Substitutions in a minibinder against ClpS

The binder covers a surface formed by two helices and an adjoining loop, where nonpolar side chains lie among charged and polar ones. This surface belongs to ClpS, the ATP-dependent Clp protease adapter protein of Pseudomonas savastanoi pv. phaseolicola.

Target sequence: MHAFSKIRLTFNQDSPQSHEDDAAGIAVQDAKPTLQAPPMYKVVLFNDDYTPMDFVVEVLEVFFNLNRELATKVMLAVHTEGRAVCGLFTRDIAETKAMQVNQYARESQHPLLCEIEKDG

Starting minibinder, 66 residues: MSVEELAAEIKRLYERAVRLAGEKNGDIAELVIAFFGPKIAEGSDDPEYWRILIRPAESLLRVLER

Here is the predicted structure of the unmutated complex.
Amino acid sequence: MHAFSKIRLTFNQDSPQSHEDDAAGIAVQDAKPTLQAPPMYKVVLFNDDYTPMDFVVEVLEVFFNLNRELATKVMLAVHTEGRAVCGLFTRDIAETKAMQVNQYARESQHPLLCEIEKDG
Amino acid sequence: MSVEELAAEIKRLYERAVRLAGEKNGDIAELVIAFFGPKIAEGSDDPEYWRILIRPAESLLRVLER
């Protein structure tokens, strides 16, 4: 059957993406099969007095696939609450989203800040 | 512009934003009111207080008019 449950092996915790997957199963891990959800991370935008509202809406539409109405709601929540969650992702995806948003903001000459926070 | 003229301009932009938001989604209108309403109600005799609101209001209108 799934002979590759020949796990040598443990369930992996999230670790830096740079670790090599030696699919050959060297790293010693728990071999127990489990249906654990991976740790999730919020991607969060923070308010500032300089980034235009239409830019924030664009970011939410492009990087988080929100429709215009929801993106507008989240953008207004950033201004009203000081911050708002844009989405929930596994760690690697959340890190990538935050990096992309920050890079796009800086290229567009805006101080918009995006960070991740562990959910829970 | 005088403080009175700046405040009137912000109120005009705000009222337009609330109306456009309400035509699309009442929840958005509530958020527009929550963001601008307290700022307008507090007010100020400092013209810069009002000037810094012009760009956010215009940016919001661009979002709502698209």

Every structure and binding verdict here comes from computation, not experiment. Each design makes a substitution in the current lead, which at first is the starting minibinder.

1. How does S59N affect recognition of the target? Predicted recognition suffers greatly. In the binder's third helix, S59 rests against target M53 and hydrogen-bonds to the backbone of M53 and D54, as well as to the D54 side chain. Asparagine yields no reliable pose, perhaps because it is too long for that close arrangement.

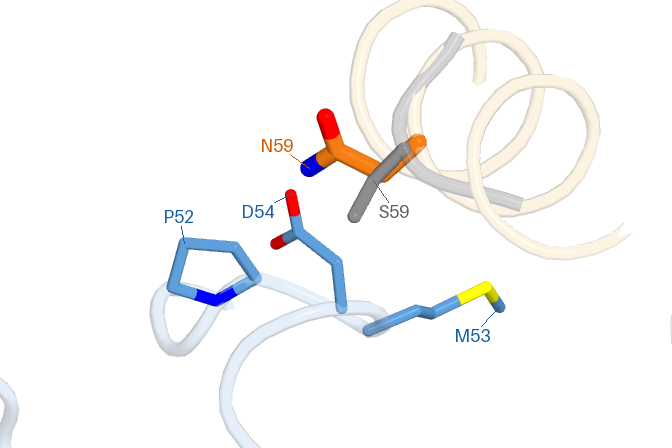
S59N beside target P52, M53 and D54, with the old side chain gray, the new one orange and target residues blue. Each close-up shows one of several predicted models, with close polar atoms joined by dashes; some don't hold up in repeat predictions, and the text doesn't count them.

2. Tighter or looser binding after D27A? Much looser, by prediction. D27, in the binder's second helix, lies against target K73 and forms a salt bridge with it. With alanine the binder cannot be placed confidently, which suggests that the charge pair helps anchor it.

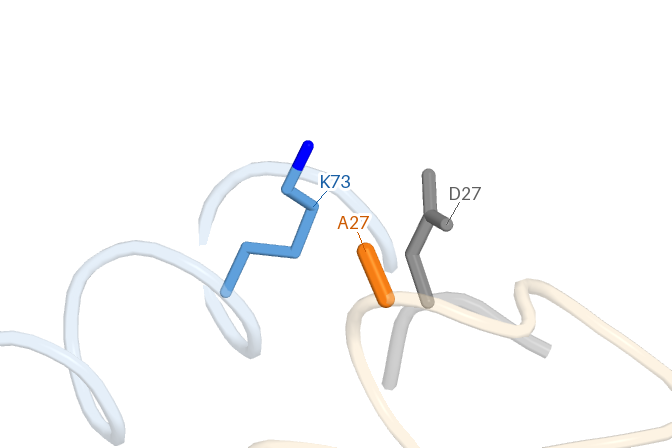
D27A with target K73.

3. Does L60V disrupt association with the target? Yes, modelled association is severely disrupted. L60, in the binder's third helix, contacts target M53, whereas the valine variant has no dependable bound structure. The shorter, beta-branched side chain probably fills this space poorly.

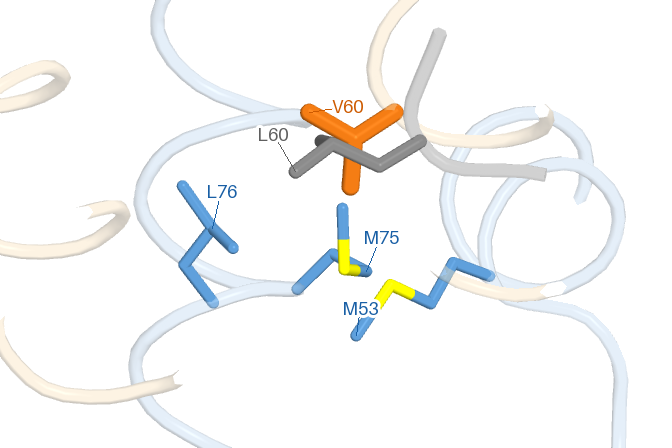
L60V near target M53, M75 and L76.

4. Is the L31W variant a poorer binder than the current lead? Yes, it is predicted to be poorer. Leucine in the binder's second helix sits against target K73 and L76. Tryptophan keeps L76, reaches target M53 and H79, and hydrogen-bonds to T80, but neither it nor binder D27 now nestles against K73. The new contacts apparently do not repay the cost of accommodating the large ring.

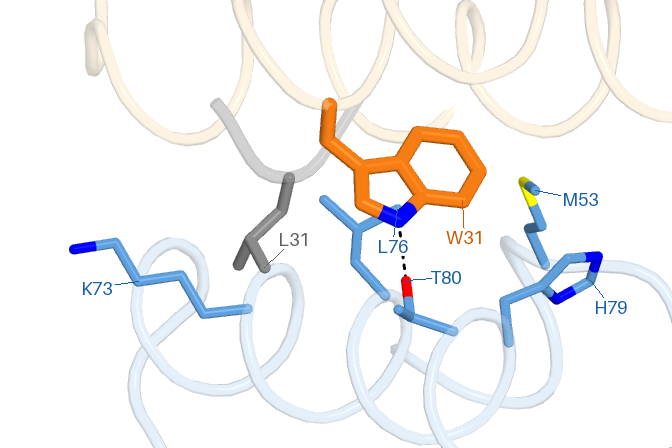
L31W among target M53, K73, L76, H79 and T80.

5. How does F35V rate as a modification? Highly beneficial to predicted binding. Phenylalanine in the binder's second helix touches target M53 and H79. Valine keeps H79, while neighboring binder F36 takes up contact with M53. Binder D27 loses its close fit against target K73 but retains the salt bridge. Removing bulk may let the helix seat better. This design becomes the current lead.

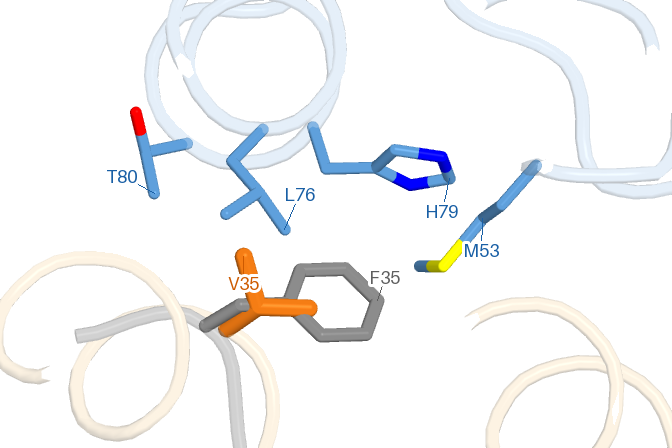
F35V with target M53, L76, H79 and T80.

6. Is L31F an upgrade? No, a large predicted downgrade. Leucine's contact with target K73 disappears, and the ring meets target F4 and A77 along with L76. As with tryptophan, an aromatic residue that gives up K73 seems to suit this setting poorly.

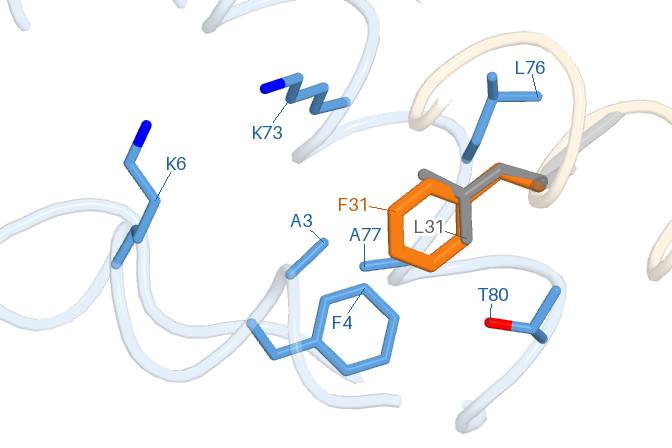
L31F with target residues including F4, K73, L76 and A77.

7. What does L60R do to recognition? Recognition is expected to fall sharply. Leucine's contact with target M53 gives way to a complex with no trustworthy pose. A charged group is probably costly to bury in this nonpolar spot.

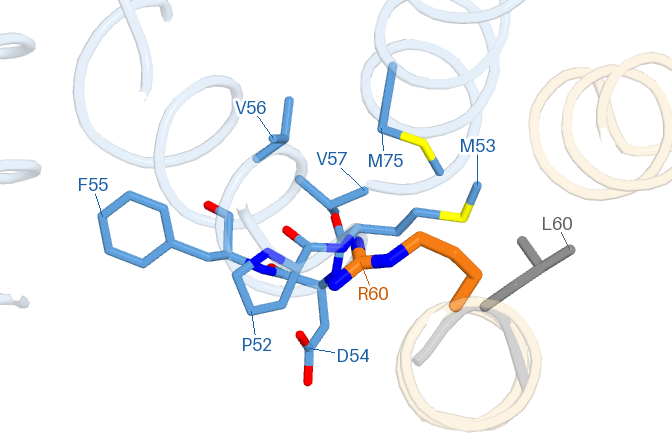
L60R laid onto the earlier design's pose, near target residues including M53, D54, V57 and M75.

8. Is binding tighter or looser with F36W? Far looser in the model. F36, in the binder's second helix, leans on target M53, which tryptophan only grazes. Binder N25 also loses its hydrogen bond and packing with target E69, so the larger ring may shift the binder more widely.

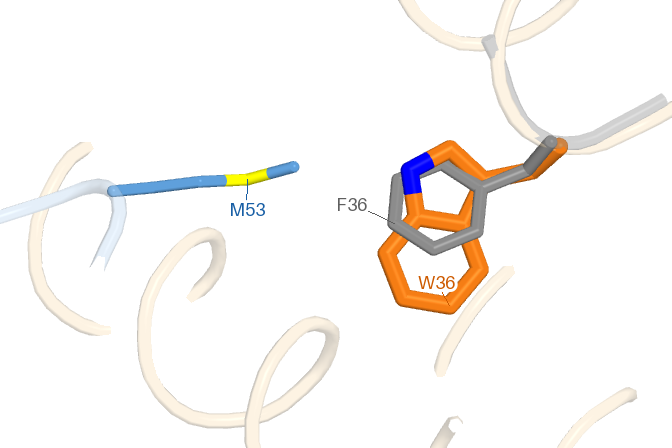
F36W beside target M53.

9. Does R66E disrupt association? No, computed association is essentially unaffected. The binder's terminal R66 lies against target R68 despite their shared positive charge, while glutamate scarcely reaches it. Relief of repulsion may offset the lost contact, or this loop position may matter little. The current lead keeps arginine.

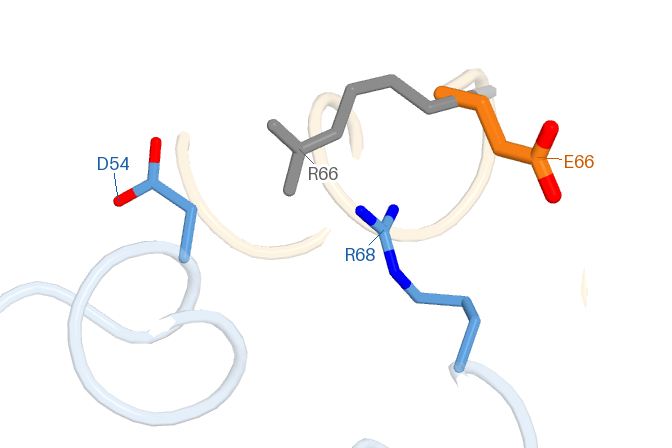
R66E with target D54 and R68.

10. Does S59D make a poorer binder than the current lead? Yes, the prediction is poorer. Aspartate touches target P52 and M53 and keeps the hydrogen bond to the M53 backbone. However, it loses serine's bonds to target D54 and brings a negative charge close to that acidic residue, a likely penalty. Binder R66 also stops packing against target R68.

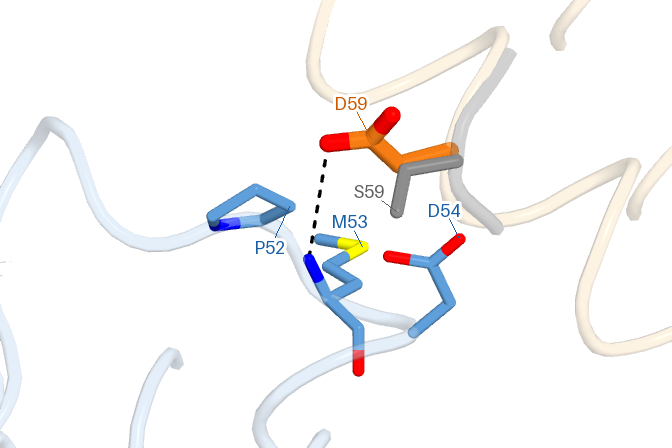
S59D near target P52, M53 and D54.

11. How should V32A be rated? Very harmful to predicted binding. V32, in the binder's second helix, only brushes target L76, yet alanine leaves no convincing bound pose. So light a contact does not explain so large a loss.

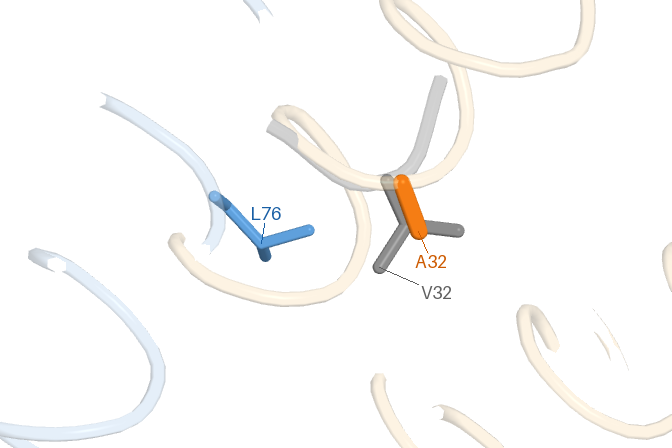
V32A beside target L76.

12. Does D27W count as an upgrade? No, it is computed to be a steep downgrade. The salt bridge with target K73 is replaced by a glancing touch. Since small alanine and bulky tryptophan both fare badly, the negative charge is probably what matters.

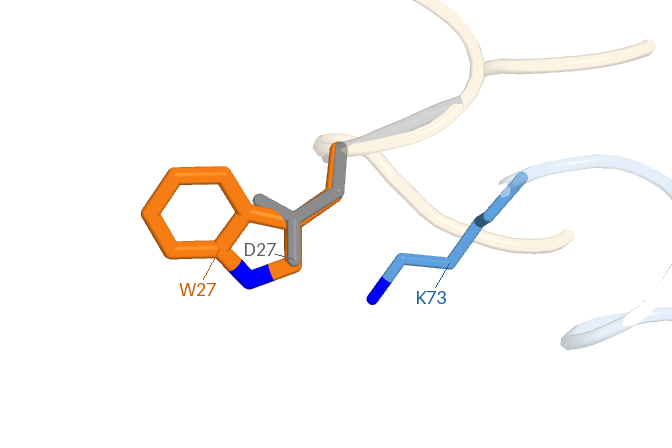
D27W with target K73.

13. What is the effect of V63L on recognition? Modelled recognition suffers badly. Valine in the binder's third helix fits against target D54, V57 and T72. Leucine trades T72 for target R68, and binder R66 loses its own packing there. The longer side chain may not fit the same niche.

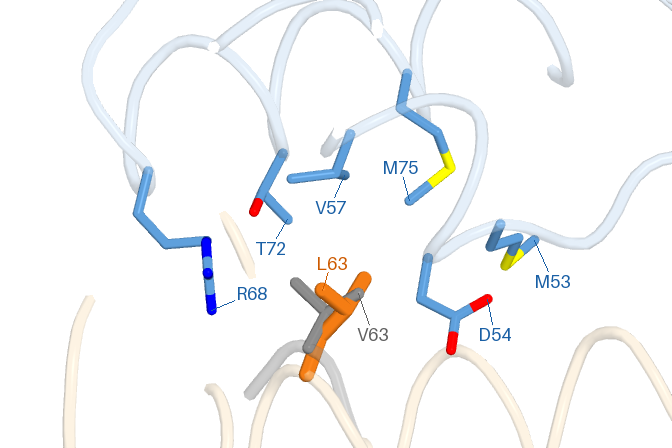
V63L among target residues including D54, V57, R68 and T72.

14. Tighter or looser after P56Q? Tighter, as modelled. Proline in the binder's third helix hardly meets target M53. Glutamine lies against it and hydrogen-bonds to the backbone of target D49, T51 and M53. Binder I52 gains contact with target D49 and Y50, and binder V32 with target L76, although binder V63 leaves target T72. The new bonds probably help secure the target loop, and removing proline may also favor the binder's helix. This design, carrying F35V too, becomes the current lead.

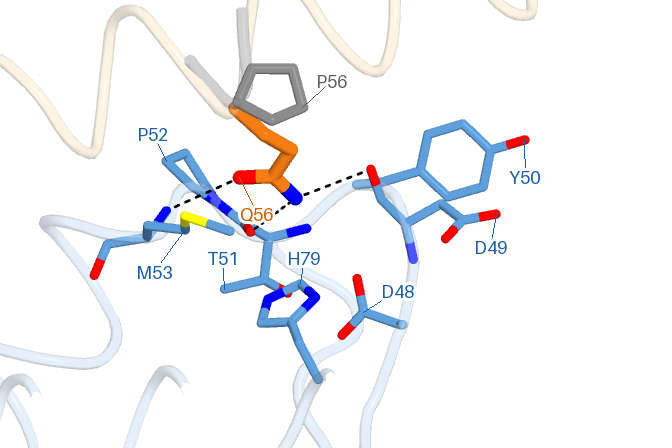
P56Q with target D48 through M53, and H79.

15. Is association disrupted by L60M? No, it is predicted to stay about the same. Methionine extends leucine's contact with target M53 to M75 and L76. Binder R62 gains packing with target D54, while binder V63 regains target T72 and hydrogen-bonds through its backbone to target R68. However, binder Q56 loses its bonds to target T51 and M53, and binder I28 leaves target E69. These changes may cancel, and the substitution is not kept.

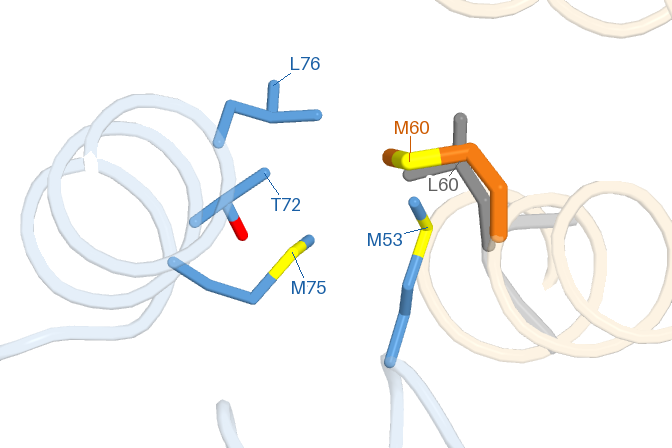
L60M near target M53, T72, M75 and L76.

16. With Q56 now in the binder, is the L31F variant poorer than the current lead? No, it is a roughly equivalent binder by prediction. This time phenylalanine preserves leucine's contacts with target K73 and L76, which may explain the contrast with design 6. Binder V35 and L60 gain contact with target T80 and L76 respectively, while binder V32 leaves L76 and binder N25 loses its hydrogen bond to target E69. Leucine stays.

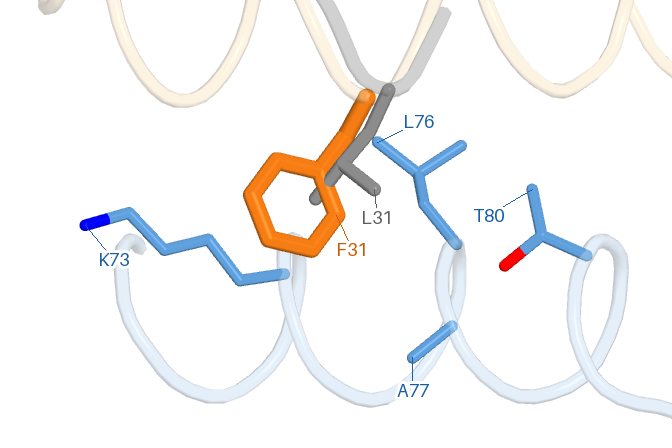
L31F with target K73, L76, A77 and T80.

17. How does L60F rate? Most likely neutral for predicted binding. Like methionine, the ring reaches target M75 and L76 as well as M53. The backbone of binder V63 gains a hydrogen bond to target R68, while binder I28 loses target E69. Nonpolar bulk beyond leucine appears tolerated without adding much, and the current lead stands.

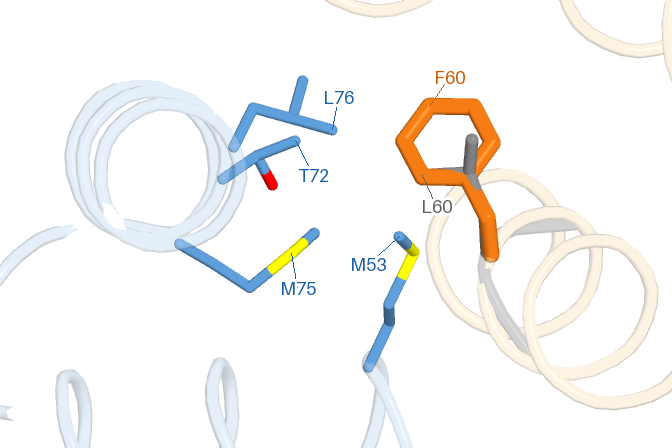
L60F among target M53, T72, M75 and L76.

The best design overall carries F35V and P56Q. Its interface is modelled with confidence, and it is predicted to bind far better than the starting minibinder.

Final sequence: MSVEELAAEIKRLYERAVRLAGEKNGDIAELVIAVFGPKIAEGSDDPEYWRILIRQAESLLRVLER

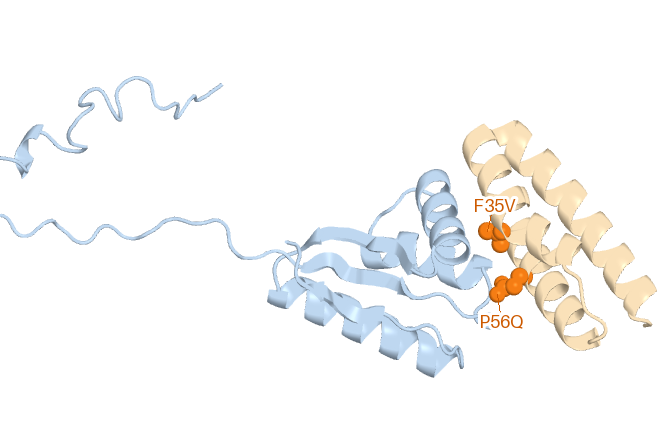
The whole final complex, with the target pale blue, the binder pale orange and the F35V and P56Q side chains as orange spheres.

What does this target want from a binder? The predictions favor nonpolar packing around target M53, L76 and H79, bordered by well-placed polar groups. On the polar side, they favor binder D27 paired with target K73, Q56 bonding to the target backbone from D49 to M53, and a small S59 bonding to target M53 and D54. On the nonpolar side, they favor valine at binder positions 32, 35 and 63, phenylalanine at 36, and leucine, methionine or phenylalanine at 60. Leucine is the dependable choice at 31, where phenylalanine is tolerated only in the design containing Q56. Reversing the charge at 66 makes little difference.

The predictions argue against removing the charge at binder position 27, placing asparagine or aspartate at 59, using valine or arginine at 60, shrinking 32 to alanine, lengthening 63 to leucine, or introducing tryptophan at 31 or 36.